The target is a nuclear transport factor 2 family protein from Erythrobacteraceae, possibly a single domain of it.

Target sequence: MHRWPALLGIAASLAIAAPVSAQDSSNADVLAVVDTFFEGLNTADAVLMNSVVAEGSLVTFVVESDDRPDLRVRTMEQATEGLVDGGNYYEEYWEPTVLVKGPIAVVWAPYLFDVDGKRSHCGIDVFNLLRLEGEWKITAIQYSVDEGCPAGR

Starting nanobody, numbered sequentially along the chain: QVQLQESGGGVVGPGGSLRLACAFSGRYVSAGPIAWFRQTPGEERDFVAAINLSSGSTSYGDFVEGRFTITRDNAKNTVNLQMNFLKPEDTADYYCAAEGPFYKRGGYAYWGQGTQVTVSS

A model of the two together, with the target as the first chain:
Amino acid sequence: MHRWPALLGIAASLAIAAPVSAQDSSNADVLAVVDTFFEGLNTADAVLMNSVVAEGSLVTFVVESDDRPDLRVRTMEQATEGLVDGGNYYEEYWEPTVLVKGPIAVVWAPYLFDVDGKRSHCGIDVFNLLRLEGEWKITAIQYSVDEGCPAGR
Amino acid sequence: QVQLQESGGGVVGPGGSLRLACAFSGRYVSAGPIAWFRQTPGEERDFVAAINLSSGSTSYGDFVEGRFTITRDNAKNTVNLQMNFLKPEDTADYYCAAEGPFYKRGGYAYWGQGTQVTVSS
Repeated sequence: MHRWPALLGIAASLAIAAPVSAQDSSNADVLAVVDTFFEGLNTADAVLMNSVVAEGSLVTFVVESDDRPDLRVRTMEQATEGLVDGGNYYEEYWEPTVLVKGPIAVVWAPYLFDVDGKRSHCGIDVFNLLRLEGEWKITAIQYSVDEGCPAGR
Repeated sequence: QVQLQESGGGVVGPGGSLRLACAFSGRYVSAGPIAWFRQTPGEERDFVAAINLSSGSTSYGDFVEGRFTITRDNAKNTVNLQMNFLKPEDTADYYCAAEGPFYKRGGYAYWGQGTQVTVSS
């Protein structure tokens, strides 16, 4: 008399999703822009590179000379016009530092740079970004040219 | 499209002078260095001289020994190489070259067709 009903234990898996911080989401969005820029560079796709760069953005670096630093300044448009004819470029970065506040971001990262499959140099990349009309855009790039690459690079 | 064209080559006696010109076009070229190299058959190219078109900074290969002068004329989009006290060993094809859009250690991306310099003994 009286079969006990099998209580199907409802294992409510309360997946408490950890909140993604606004900083983590912003960092990922900013790095995605930098990654898109390098995809364009590494595939010689000037349209892709320019898609994440604000008009009139500058690329600057210094070459050390015997007497003084020798400043190089190009607009991104100037750099991308030469992209196909300039060689096969490959750049990667690692261990980026990302700073984001409001509409401003900075990415600082070590990088390596290859031309035609041969290591040219290493250095530090600095990307300055602004959030424009809801999108992150690169507005300036600076880089150093180091004497050598870190161990293992 | 970057275009480089050399002129001013020719035949000269030892101790003579020649003036080479490199005519260039391309927006980014005006922001970076233009260089002269020389080459004899079967040898690697030798660096002769370079000038940064923006700053006017210059550099020279060791064998130049003060005999050559590189200058720019930004109004004419030319770089000139004044070659004095020429020696038979200066006989070579002379090329102008321009830096690429991104830095490349030890390299230039764009090259002219060359102009022959012959110093007859």

Nothing here has been measured: every structure and every effect on binding is a model's prediction.

We begin with R27V+F102M. The binder's R27, in CDR1, forms a salt bridge with the target's E81, while F102, in CDR3, rests against the target's L41, A79, Y89 and F113. The pair is expected to reduce affinity. The variant has no dependable placement on the target, so we cannot read its contacts. Losing the charge pair could matter, as could trading a rigid ring for a flexible chain. We keep the starting design as the parent, our best so far.

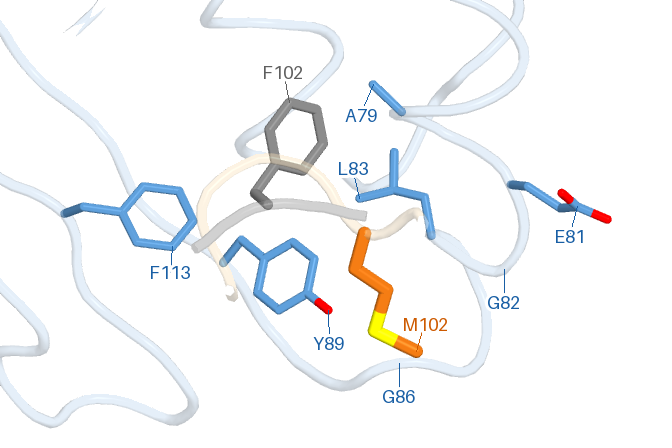
F102M near the target's A79, L83, Y89 and F113, with the old side chain gray, the new one orange and target residues blue. Only one of the repeated predictions is pictured each time, with dashes for its possible hydrogen bonds; the text follows the consensus of the predictions, so the two can differ.

Next comes F102W+K104E. F102 occupies that same hydrophobic site, and its CDR3 neighbor K104 leans on the target's V115. This step is expected to enhance affinity, and it becomes the parent. W102 keeps the target's L41, A79 and Y89, gives up F113, reaches F37, V59 and Y143, and hydrogen-bonds to the A79 backbone. E104 keeps V115 while both touching and hydrogen-bonding to Y89. The larger indole probably fills the site better and offers an NH that phenylalanine lacks, though we cannot divide the credit between the changes.

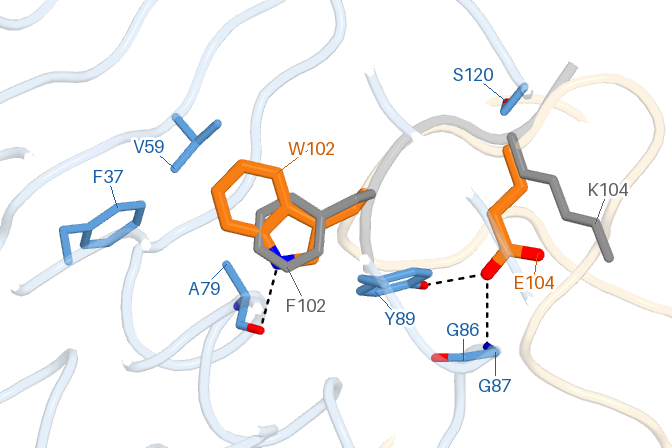
F102W+K104E among the target's F37, V59, A79 and Y89.

From this parent we try Y28K+Y103W. Y28, in CDR1, only grazes the target's Q78. Y103, in CDR3, lies against the target's F61, V63, H121, Y143 and V145, with a backbone hydrogen bond to Y143. Here the changes are expected to reduce affinity sharply, and no reliable complex emerges. Tryptophan may be too bulky for this closely surrounded site, although the new charge at 28 could contribute.

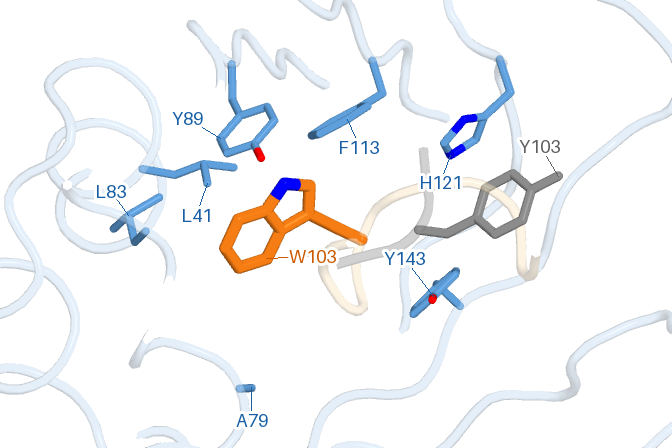
Y103W with the target's F113, H121 and Y143.

Now consider G56I+G100R. G56, in CDR2, has no lasting contact with the target, while G100, in CDR3, hydrogen-bonds through its backbone to the target's R74. This step is expected to reduce affinity greatly, leaving the binding geometry uncertain. Glycine permits backbone shapes that other residues resist, and arginine at 100 would also bring a positive charge near the target's R74. Either effect could disturb the loop.

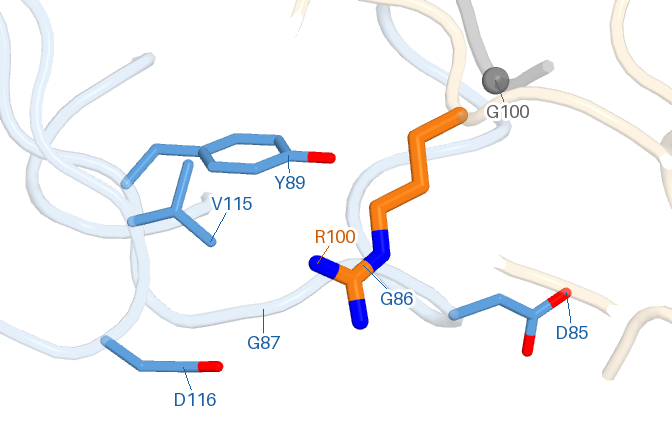
G100R beside the target's D85, G86, Y89 and V115.

The following step is S54Y+Y103F. S54, in CDR2, hydrogen-bonds to the target's D70, and Y103 sits against the strand residues around the target's F61 and V145. Together the changes are expected to reduce affinity by a wide margin, and the model cannot settle on a complex. One change puts a large ring where a small polar group fitted, and the other merely removes a hydroxyl. This step alone cannot tell us which matters.

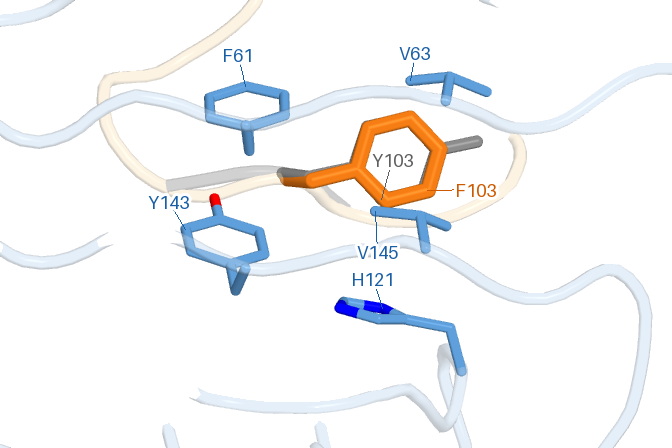
Y103F among the target's F61, V63, H121, Y143 and V145.

With W102M+Y103V, both central aromatics change. W102 spans the target's F37, L41 and Y89, and Y103 covers F61, V63 and V145. We expect this to reduce affinity severely. No trustworthy placement remains. Both replacements are hydrophobic, so the likely lesson is that these sites also need the size and flat shape of rings.

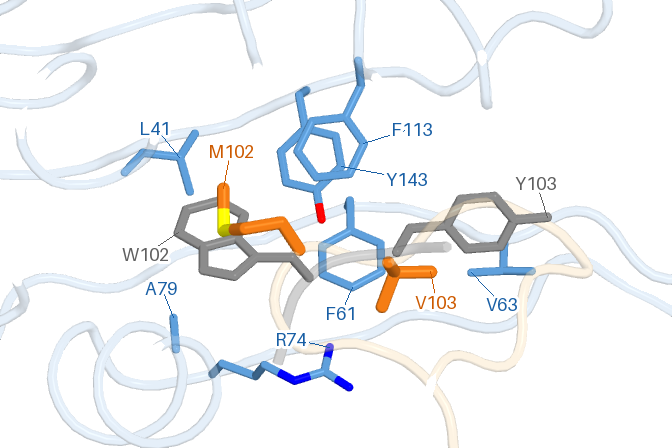
W102M+Y103V near the target's L41, F61, V63, A79 and Y143.

Further along CDR3 we have E104Q+R105H. E104 hydrogen-bonds to the target's Y89 and touches V115, while R105 lies along the target's S120 and hydrogen-bonds to it. The step is expected to reduce affinity. The binder shifts, and Q104 retains V115 but loses Y89. H105 still touches S120 and keeps its own backbone bond, but the additional bond to the S120 backbone disappears. An amide may be a poorer acceptor here than a carboxylate, and histidine lacks arginine's reach.

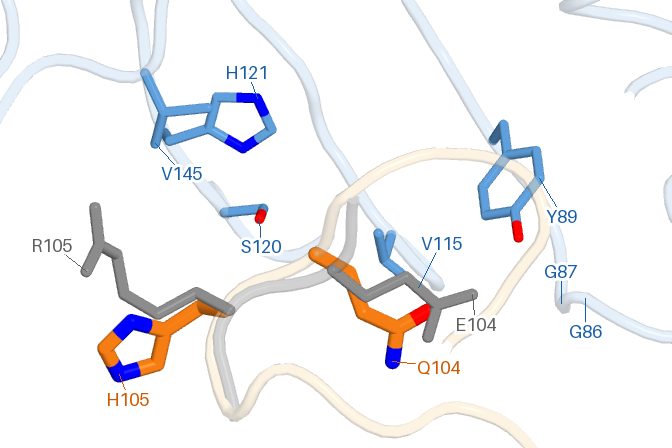
E104Q+R105H beside the target's Y89, V115, S120 and H121.

Take G32N+P101A next. G32, in CDR1, brushes the target's R72, and P101, in CDR3, rests on the target's helix at A79 and G82. Affinity is expected to stay about the same, so the parent stands. N32 just reaches the target's R74, and A101 keeps A79 while losing G82. Apparently a small nonpolar residue can stand in for proline, at least in this pairing.

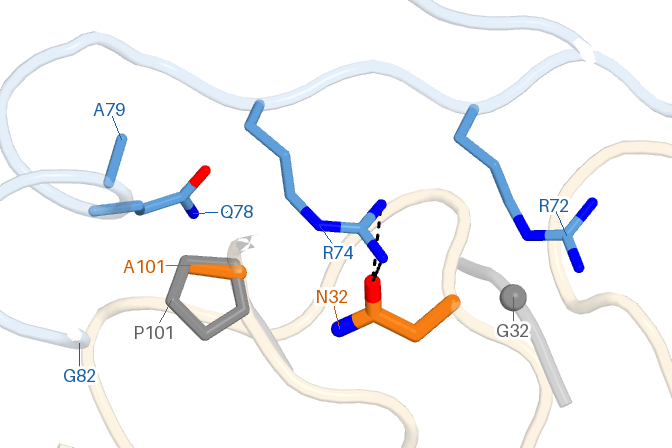
G32N+P101A with the target's R72, R74, A79 and G82.

We turn to E99P+A109K, both in CDR3. E99 forms salt bridges with the target's R72 and R74, whereas A109 hardly meets the target's D85. This combination is expected to reduce affinity drastically, and it yields no credible complex. Proline removes the negative partner of those arginines and constrains the backbone. That seems the likelier cause, though the lysine is not tested alone.

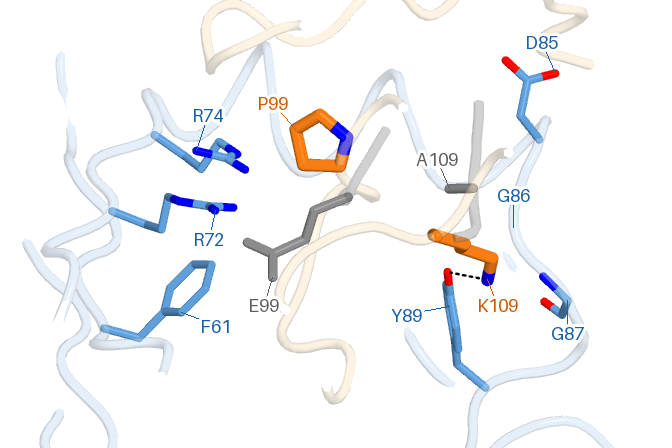
E99P+A109K near the target's R72, R74 and D85.

Then comes W102F+R105P. W102 fills its hydrophobic site and bonds to the target's A79 backbone, and R105 bonds to the target's S120. The pair is expected to reduce affinity steeply, with the binder's position left unresolved. Phenylalanine at 102 was workable in the starting design, so suspicion falls more on proline, which has no backbone NH to donate and may bend the loop away from S120.

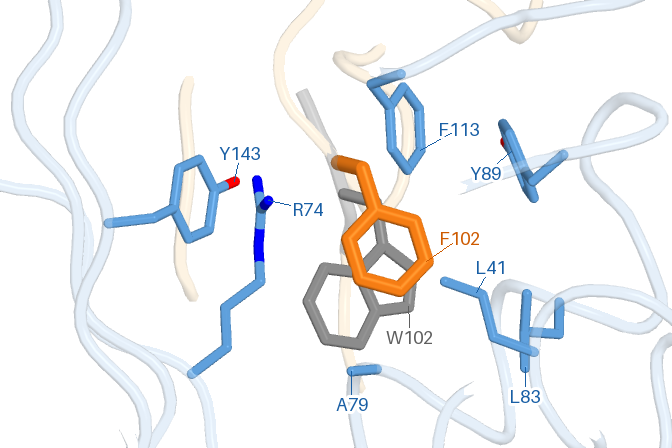
W102F among the target's L41, A79, Y89, F113 and Y143.

Back in CDR1, we try Y28F+G32R. Y28 and G32 make only glancing contact with the target's Q78 and R72, respectively. We expect essentially unchanged affinity and keep the parent. F28 now lies against the target's E77, Q78 and E81, and R32 hydrogen-bonds to the Q78 backbone. Meanwhile the binder's S54 loses the target's D70, and W102 loses Y143, so gains and losses may cancel.

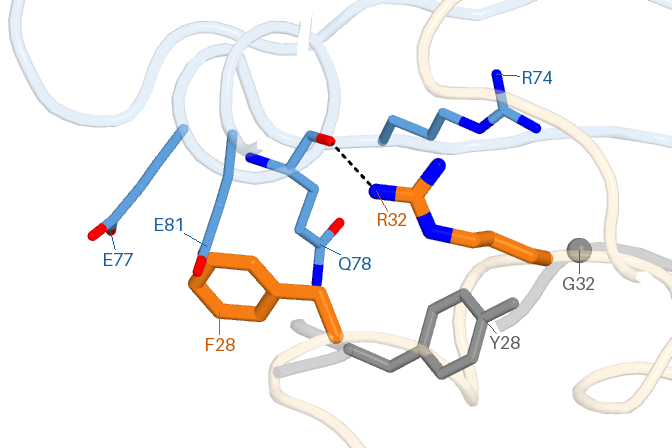
Y28F+G32R near the target's R74, E77, Q78 and E81, with the old binder laid onto the new pose.

Our next step is S30T+S54F. S30, in CDR1, skims the target's R72, V73 and R74, and S54 has its hydrogen bond to the target's D70. These changes are expected to reduce affinity. T30 only brushes the target's Q78, while F54 settles on L71 and V73 with no bond to D70. Both steps that put a ring at 54 have now lost ground, suggesting that a small polar residue suits this acidic loop better.

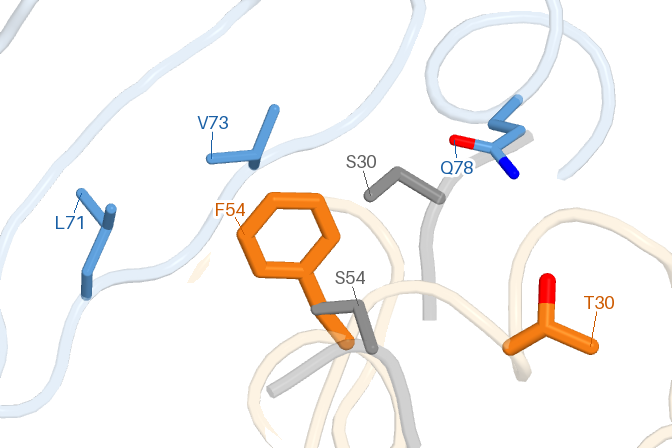
S30T+S54F by the target's L71, V73 and Q78, with the old binder laid onto the new pose.

Now we look at P101K+A109V. P101 sits against the target's A79 and G82, and A109 is at the fringe near D85. The step is expected to reduce affinity very substantially, and the model offers no convincing arrangement. Since alanine was tolerated at 101, the likely trouble is a long, charged side chain pressed against a nonpolar stretch of helix, though valine may play a part.

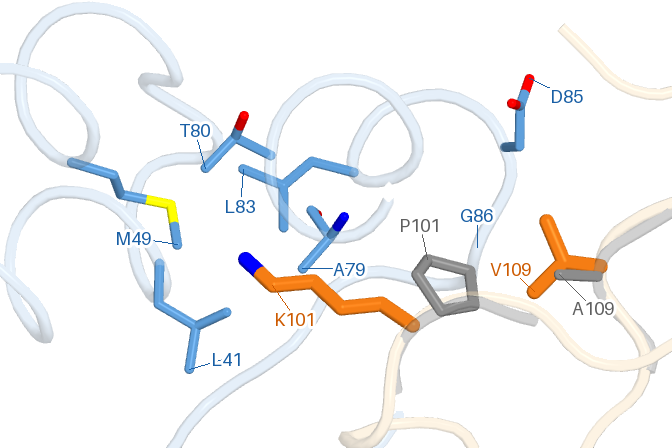
P101K+A109V near the target's L41, A79, L83 and D85, with the variant laid onto the earlier design's pose.

Y28W+A109L enlarges two peripheral residues, which lightly touch the target's Q78 and D85, respectively. It is expected to leave affinity much as it was, and the parent stays. W28 still only grazes Q78, while L109 rests on the target's D85 and G86. These edge positions seem to have room for bulk without rewarding it. That makes size at 109 a less likely explanation for the earlier losses.

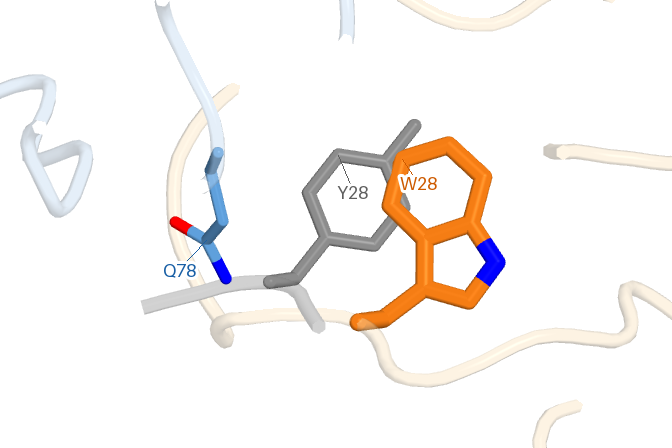
Y28W beside the target's Q78.

We move to R27L+Y103F. In this parent, R27 forms a salt bridge with the target's E77 and a backbone hydrogen bond to Q78. Y103 still lies against the target's F61, V63, H121, Y143 and V145. The pair is expected to enhance affinity and becomes the parent. L27 has no persistent contact, but the binder's Y28 now rests on the target's R74, and A31 gains a backbone bond to it. F103 keeps the backbone bond to Y143 and the rest of its packing, though it no longer packs against Y143 itself.

Releasing the salt bridge may let CDR1 resettle, and a plain phenyl ring may suit the largely nonpolar site, but neither change is isolated. The result does point toward S54Y in the earlier loss with Y103F, and toward F102M in the opening step.

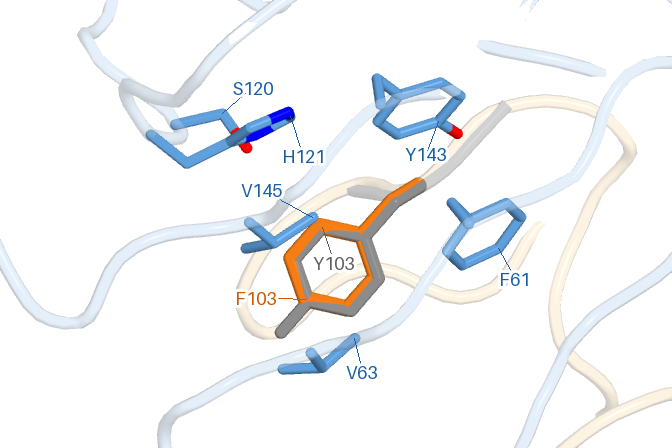
Y103F against the target's F61, V63, H121, Y143 and V145.

That gives us the best design overall, carrying R27L+F102W+Y103F+K104E. It is expected to enhance affinity greatly over the start, although its predicted interface is only moderately confident.

Final sequence: QVQLQESGGGVVGPGGSLRLACAFSGLYVSAGPIAWFRQTPGEERDFVAAINLSSGSTSYGDFVEGRFTITRDNAKNTVNLQMNFLKPEDTADYYCAAEGPWFERGGYAYWGQGTQVTVSS

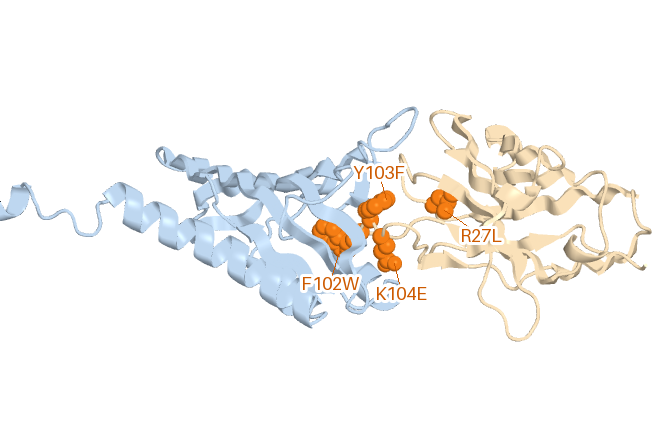
The whole final complex, with the target pale blue, the binder pale orange and side chains that differ from the start as orange spheres.

So what does this target want? The predictions favor an interface carried by CDR3, with tryptophan at binder position 102 reaching the target's F37, L41 and Y89, and a phenylalanine-sized ring at 103 against its F61, V63 and V145. Around that core they favor glutamate at 99 for the target's R72 and R74, glycine at 100, and a small nonpolar residue at 101. Glutamate at 104 suits the target's Y89, and arginine at 105 reaches its S65, S120 and D146. Binder positions 28, 32 and 109 look more forgiving, and the salt bridge from 27 appears dispensable.

Bearing in mind that every change came paired with another, the predictions argue against nonaromatic residues at 102 or 103, tryptophan at 103, proline at 99 or 105, long positive side chains at 100 or 101, and large rings at 54.